# Side-chain recognition in a minibinder against immunity protein Imm1

The starting design is an 88-residue minibinder modelled with its sheet against the strands and loops of its target, immunity protein Imm1 from Pseudonocardiaceae. Every structure and binding outcome here is computed, not measured.

Target sequence: MVALEAWFDRNAEGPTIVHTPAELDAVLDTVVEWNMPTTVQLLTADNPGHVLLDVGLDARTGRGVLYYFGPDKPDGWISKGPYAAEPPPIYYFTGSDTEFPADAEIPLADARRAAHEFMHNGGGWPNGIEGQPRWD

Starting design: GKNYILIKIKSEKLKEIVEKIADDVEDLSYLYNEGKITQKEVAENLKKYSEIKDVIEASFHTLLIIFNSGDEVFVLLLKDKVIFRNVG

The predicted pose of the binder on its target:
């Protein structure tokens, strides 16, 4: 288990530092309560692996998305779930919009669990969630 | 006026390089967030600097700049600020 930097608050001057699973849930709960599709970008605090996980959360749909980047996935890796959104889903990262593939959405609970798996495994792709390449 | 934030940039050499490009990154980030250029175009424009080895689209709104020094910096292209965060 590793400490994380969480980037999510447009008005903050720096990241929220997350040392525990309870602190991670506090961040995720805060974003979910905004009640719009919002991405939390997670980095390991000392980040020796050059890894990040974007965790998209949308309380209105009960869905989320994931994007992962690291040395073993330099082109990016996106969640692949059971939904087919039309139009493709949009998530906001500190006010900037991102369009995800139509099949990227997973259940919100799985997106939240993925954030915890990233913390626990020290910055890797979460177990039990199917992924796909970012491009094509 | 500075609309950028430096995180974990402790080396004076790296700080000088980042500050050298910062105004250009801010201008490119503004155009990107206005929909006038793509994130790929931001990355390509930044490759003009002799200090920069490569620029990778690490995530949506996030670039990874690899400098010839071997330093690597995440750059967050946000609507109201740019964030430079040392990877190492």
């Amino acid at each position: 288990m590793v400490a994380l930097e969480a980037w999510f608050d447009r008005n903050a001057e720096g990241p929220t530092i997350v040392h525990t699973p309870a602190e991670l849930d506090a961040v995720l709960d805060t974003v979910v309560e905004w009640n719009m599709p919002t991405t939390v970008q997670l980095l390991t605090a000392d980040n020796p692996g050059h890894v990040l996980l974007d965790v998209g959360l949308d309380a209105r749909t009960g869905r989320g998305v994931l994007y992962y980047f690291g040395p073993d996935k330099p082109d990016g890796w996106i969640s692949k779930g059971p939904y087919a959104a039309e139009p493709p889903p949009i998530y906001y990262f500190t006010g900037s919009d991102t369009e995800f593939p139509a099949d990227a959405e997973i259940p919100l609970a799985d997106a939240r669990r993925a954030a915890h798996e990233f913390m626990h495994n020290g910055g890797g792709w979460p177990n039990g969630i199917e992924g796909q390449p970012r491009w094509d | 006026g500075k609309n950028y934030i430096l995180i974990k940039i402790k080396s004076e050499k790296l700080k000088e390089i980042v500050e050298k490009i910062a105004d250009d990154v801010e201008d490119l980030s503004y155009l990107y967030n206005e929909g006038k250029i793509t994130q790929k175009e931001v990355a390509e424009n930044l490759k003009k600097y002799s200090e920069i080895k490569d620029v990778i689209e690490a995530s949506f709104h996030t670039l990874l700049i690899i400098f010839n020094s071997g330093d690597e910096v995440f750059v967050l292209l946000l609507k109201d600020k740019v964030i430079f965060r040392n990877v190492g």

The binder's Ser59, Phe60 and His61 lie against target Asp54, Tyr67 and the region from Phe93 to Phe100. Its fourth and fifth strands cover target Trp7, Leu43, His50 and Leu52.

1. Engagement of the target by the Arg85→Tyr mutant is predicted to intensify. On the binder's fifth strand, arginine forms a salt bridge with target Glu5 and rests on Trp7 and Leu43. Tyrosine instead lies against target Trp7 and hydrogen-bonds to it. An uncharged ring may suit this partly hydrophobic patch. The mutant becomes the working design.

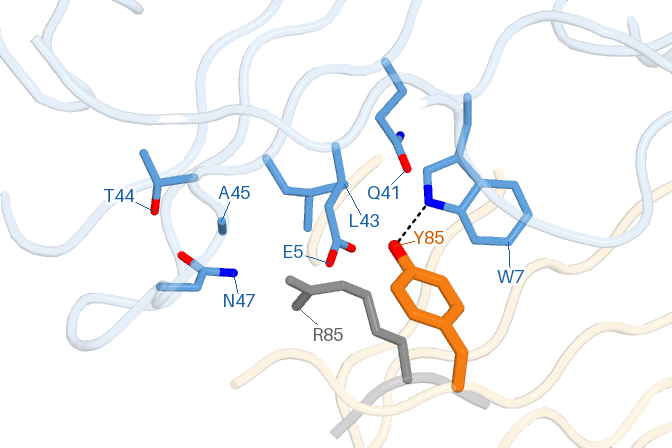
Arg85→Tyr, with the old side chain gray, the new one orange, and target residues including Glu5, Trp7 and Leu43 blue. Dashes in these pictures mark polar contacts in a single prediction; some don't hold up in repeat predictions, and the text doesn't count them.

2. If Thr62→Ser and Val87→Ile were made, binding would be expected to improve. Serine preserves the third strand's hydrogen bond to target Gln41, while position 87, near the binder's end, shifts from target Ala45 to Pro48. Binder Phe74 gains contact with target Gly49 and Leu52. Neither edit can be credited alone, and both are carried forward.

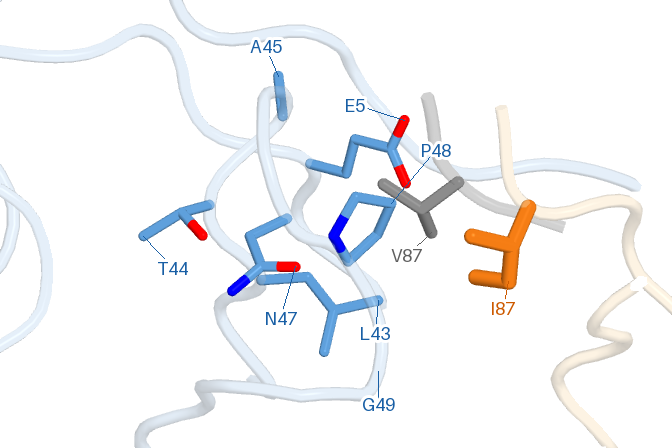
Val87→Ile near target Ala45, Pro48 and Gly49.

3. I'd call Ser59→Glu with Thr62 restored (Ser62→Thr) a heavy loser for predicted binding. Ser59, on the second strand, sits against target Leu52 and Tyr67 and hydrogen-bonds to Asp54. The mutant cannot be placed reliably. Since threonine is tolerated at 62 in earlier designs, the likelier cause is a longer, acidic side chain beside target Asp54. Both edits are dropped.

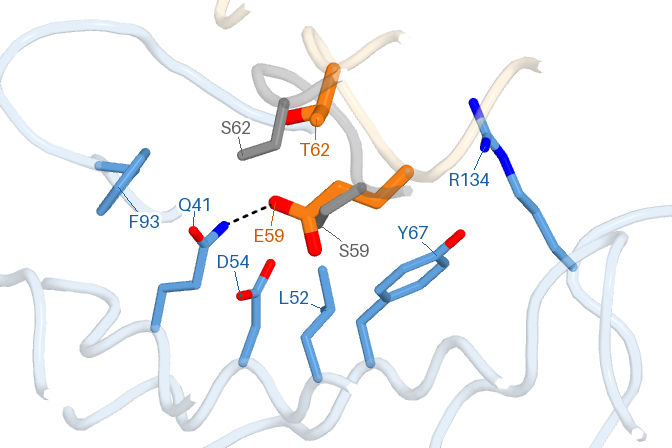
Ser59→Glu and Ser62→Thr near target Gln41, Leu52, Asp54 and Tyr67.

4. Leu6→Val with Ser62→Asp greatly weakens modelled binding. Beforehand, Leu6 on the first strand touches target Glu13, and binder Ser62 bonds to target Gln41. Afterward, no dependable arrangement emerges. Burying a charge at 62 could be costly, but the two effects are not separated. The working design stands.

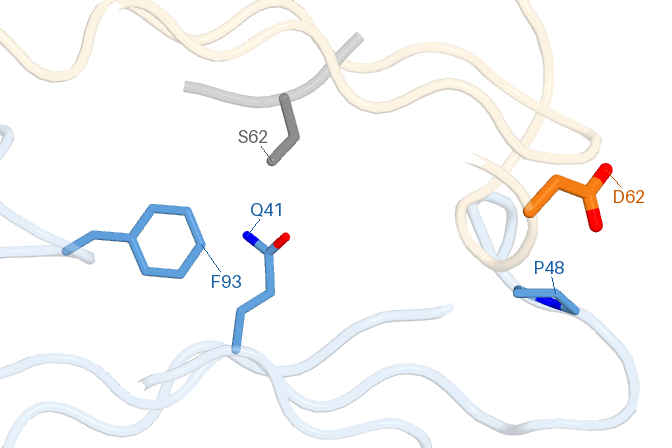
Ser62→Asp, laid onto the earlier design's pose, with target Gln41, Pro48 and Phe93.

5. With Glu57→Arg and Ile87→Val, predicted engagement intensifies. Glutamate on the second strand only grazes the target. Arginine makes a salt bridge with target Asp136 and a backbone hydrogen bond to Arg134, plausibly outweighing the closeness of two positive charges. Valine retains isoleucine's contact with target Pro48. Both edits enter the working design.

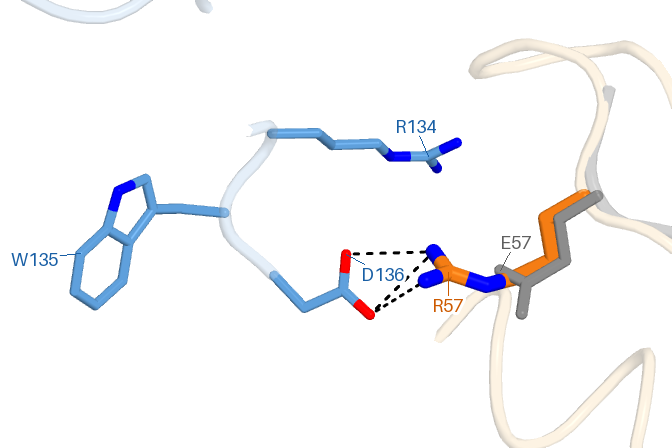
Glu57→Arg beside target Arg134, Trp135 and Asp136.

6. If His61→Asp were made, binding would be expected to suffer severely. This loop histidine rests on target Phe93 and Ser96 and hydrogen-bonds to Thr98 and the Asp97 backbone. Aspartate keeps only the Phe93 contact, probably because it is too short to span the site. Histidine stays.

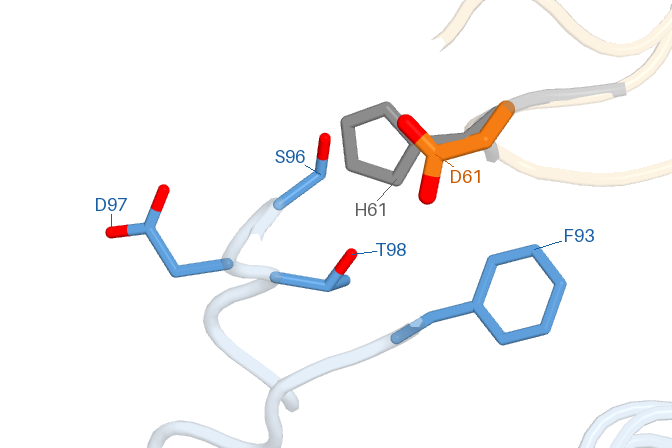
His61→Asp with target Phe93, Ser96, Asp97 and Thr98.

7. I'd call Glu72→Asp with Val87→Lys neutral for predicted binding. The shorter acid on the fourth strand still hydrogen-bonds to target His50, though it no longer nestles against it. Lysine leaves target Pro48 and merely brushes Asn47. The lost contacts appear to matter little, and neither edit is kept.

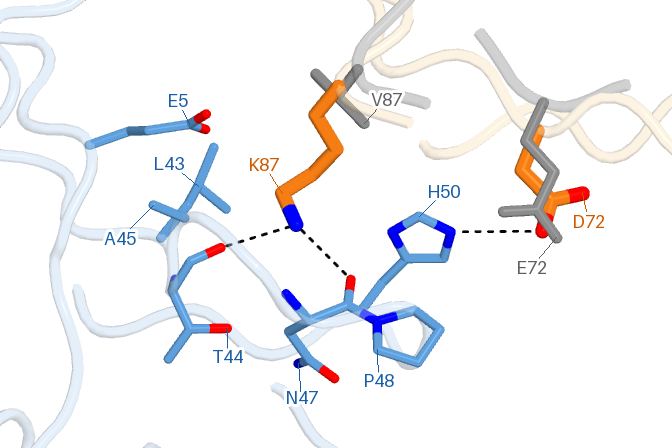
Glu72→Asp and Val87→Lys near target Asn47, Pro48 and His50.

8. Val87→Tyr has essentially no effect on computed binding. Tyrosine keeps valine's contact with target Pro48, reaches Glu5 and Leu43, and hydrogen-bonds to Trp7. The contacts do not explain why these additions bring no gain. Valine remains.

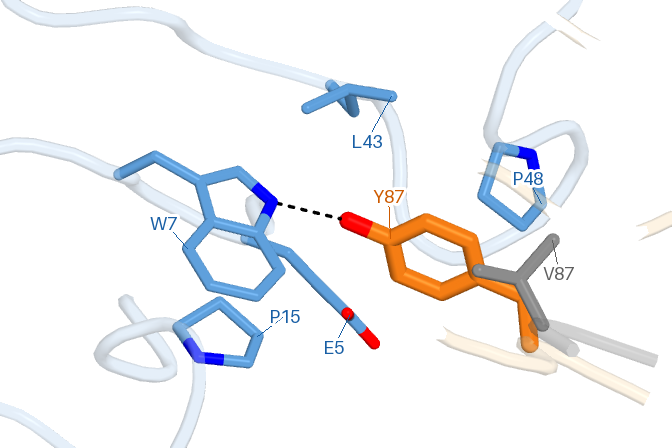
Val87→Tyr among target Glu5, Trp7, Leu43 and Pro48.

9. Engagement by the Val25→Met mutant is predicted to strengthen. Neither side chain, on the binder's first helix, makes lasting contact with the target. Elsewhere, binder Ile5 and Ile7 settle against target Glu13 and Trp7, while binder Leu6, Leu64 and Glu72 lose some packing. An adjustment within the fold is possible, but no direct contact explains the gain. Met25 is carried forward.

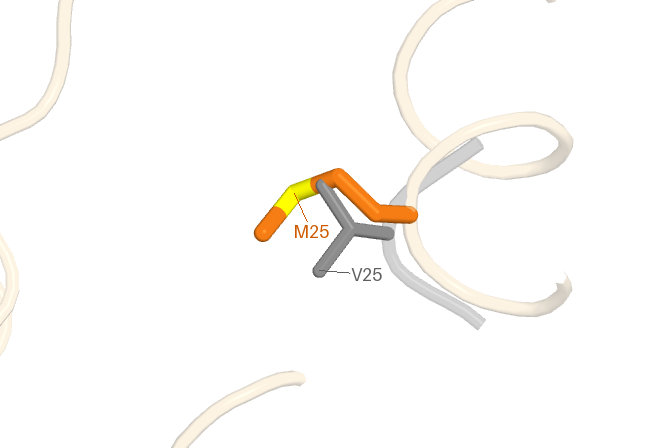
Val25→Met, with no target residue close enough to be drawn.

10. If Leu78→Lys and Ile83→Tyr were made, modelled binding would be compromised. On the fourth strand, position 78 leaves target Phe93 to bond with the backbone of Asp9, Arg10 and Ala12. On the fifth, tyrosine keeps isoleucine's contact with target Trp7 and also bonds to Ala12. Binder Lys81 loses its own bonds to that loop, so the new ones may merely replace them while hydrophobic contact is sacrificed. Neither edit is retained.

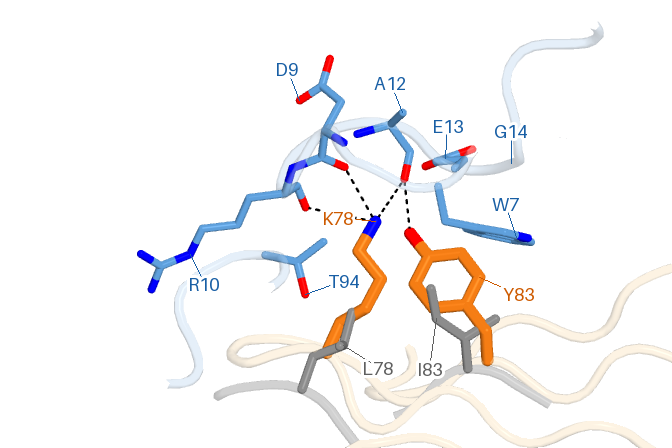
Leu78→Lys and Ile83→Tyr near target Trp7, Asp9, Arg10 and Ala12.

11. I'd call His61→Asn with Ile83→Met a large loss for predicted binding. Asparagine touches target Phe93 but gives up histidine's hold on Ser96, Asp97 and Thr98. Methionine still meets target Trp7 and adds Glu13. The resemblance to His61→Asp suggests a problem of reach even without a charge, although this pair does not isolate it. Both edits are discarded.

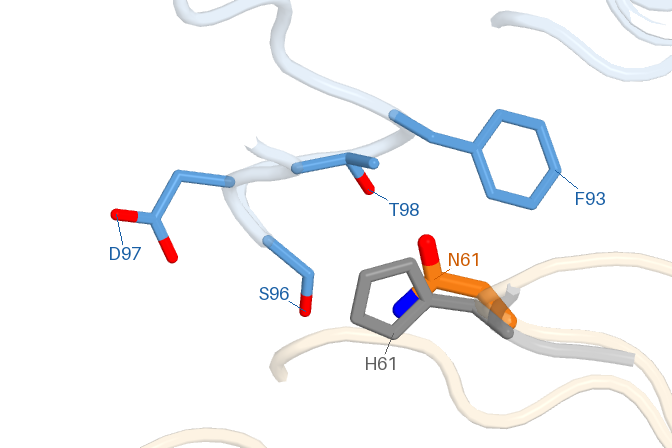
His61→Asn with target Phe93, Ser96, Asp97 and Thr98.

12. His61→Trp with Leu78→Met leaves computed binding about the same. Tryptophan loses histidine's hydrogen bonds but bonds to the backbone of target Ser96 and spreads across a surface including Tyr91, Phe93, Thr98 and Phe100. Position 78 moves from target Phe93 to Trp7 and Thr94. A large ring at 61 may replace through packing what the short side chains cannot. The working design is unchanged.

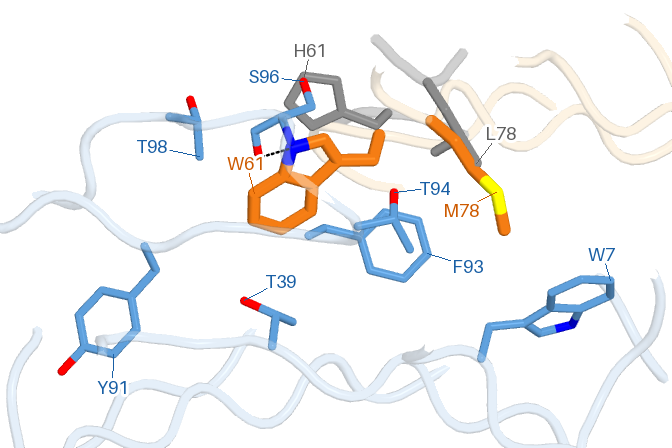
His61→Trp and Leu78→Met near target Trp7, Tyr91, Phe93 and Thr98.

13. With Ala58→Pro and Tyr85→Glu, predicted engagement wanes sharply. Proline preserves alanine's backbone bond to target Tyr67 and contact with Phe69, adding Gly49 and Leu52, but may strain the second strand. Binder Tyr85, which now hydrogen-bonds to target Glu5 in the working design, gives way to an acid facing that acid. Strain, repulsion or both could be responsible, and neither edit is kept.

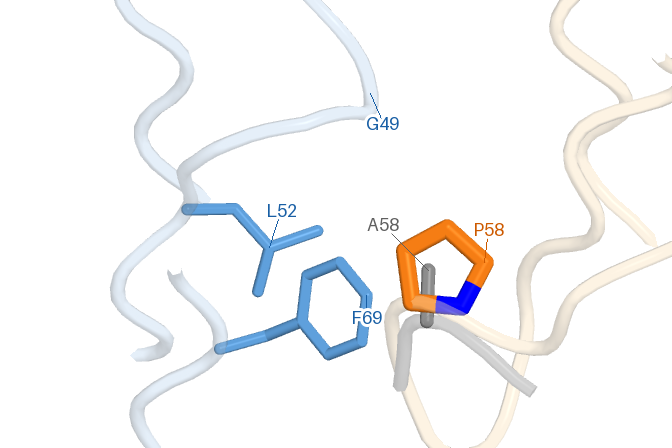
Ala58→Pro beside target Gly49, Leu52 and Phe69.

14. If Lys40→Arg and Tyr85→Arg were made, binding would be expected to weaken. On the second helix, lysine scarcely reaches target Asp136, whereas arginine bonds to its backbone. At 85, a salt bridge replaces tyrosine's packing and hydrogen bond with target Glu5. Losing the ring is the likelier cause, given the first mutant. Both edits are dropped.

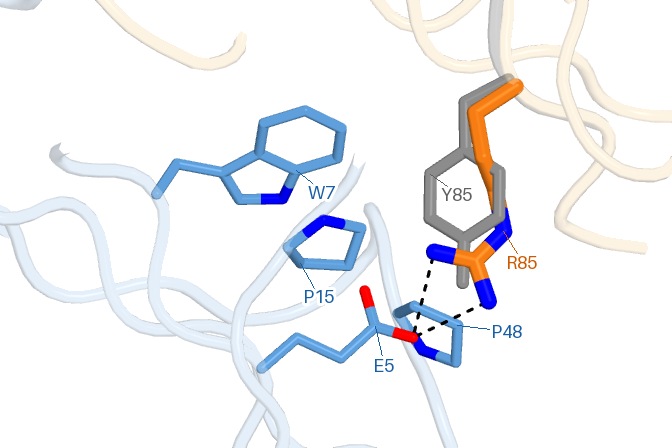
Tyr85→Arg near target Glu5, Trp7, Pro15 and Pro48.

15. I'd call Leu76→Met with Tyr85→Arg a loser for modelled binding. Methionine on the fourth strand lies against target Trp7 and Phe93, as leucine does. Arginine again pairs with target Glu5, a bridge that may not repay the cost of removing water from both charges. The working design stands.

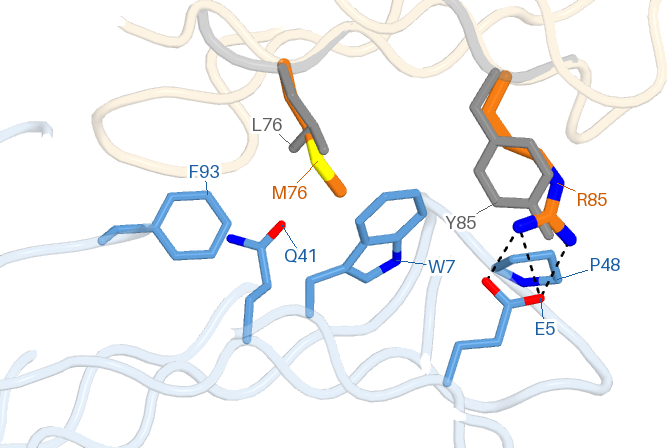
Leu76→Met and Tyr85→Arg with target Glu5, Trp7 and Phe93.

16. Leu76→Met alone has no appreciable effect on predicted binding. Either hydrophobic side chain covers target Trp7 and Phe93, which points to Tyr85→Arg as the source of the preceding loss. Leucine is retained.

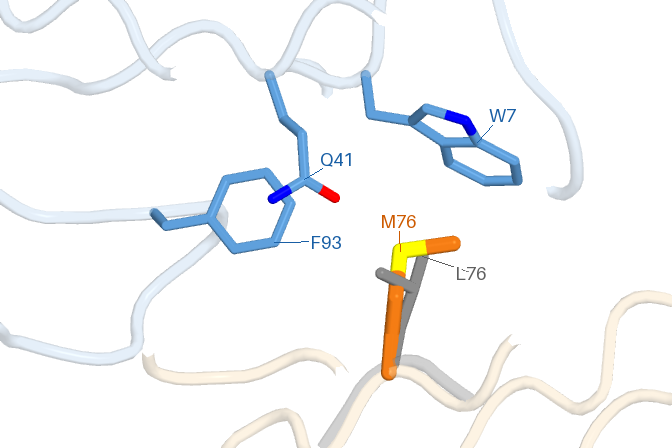
Leu76→Met near target Trp7, Gln41 and Phe93.

The best design overall is mutant 9, which differs from the start by Val25→Met, Glu57→Arg, Thr62→Ser and Arg85→Tyr. It is predicted to bind far better than the starting design, and its interface is modelled with confidence.

Final design: GKNYILIKIKSEKLKEIVEKIADDMEDLSYLYNEGKITQKEVAENLKKYSEIKDVIRASFHSLLIIFNSGDEVFVLLLKDKVIFYNVG

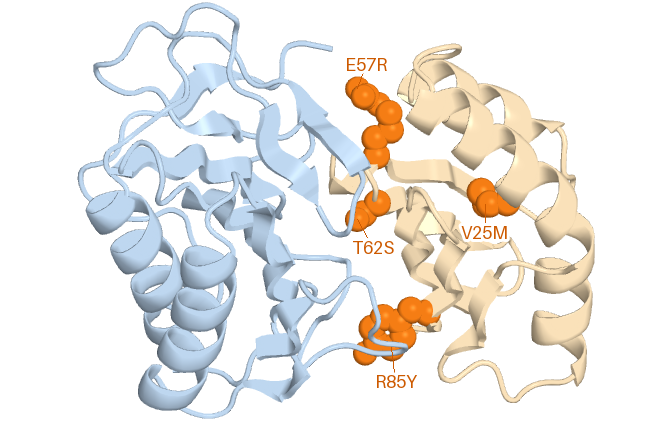
The whole final complex, with the target pale blue, the binder pale orange, and side chains that differ from the start as orange spheres.

The predictions favor a binder anchored by positions 57 to 62: arginine at 57 near target Asp136, small hydroxyl side chains at 59 and 62 for target Asp54 and Gln41, and a ring at 61 that reaches target Ser96 and Thr98. Binder Phe60 and Phe74 supply broad contacts, though neither is varied. The models also favor hydrophobic side chains at 76 and 78 over target Trp7 and Phe93, tyrosine at 85 beside target Glu5, and methionine at 25 away from the interface. Position 87 is permissive.

The predictions most directly disfavor aspartate at 61 and arginine at 85. On the less certain evidence of paired edits, they also argue against acids at 59, 62 and 85, asparagine at 61, proline at 58, and lysine at 78 together with tyrosine at 83.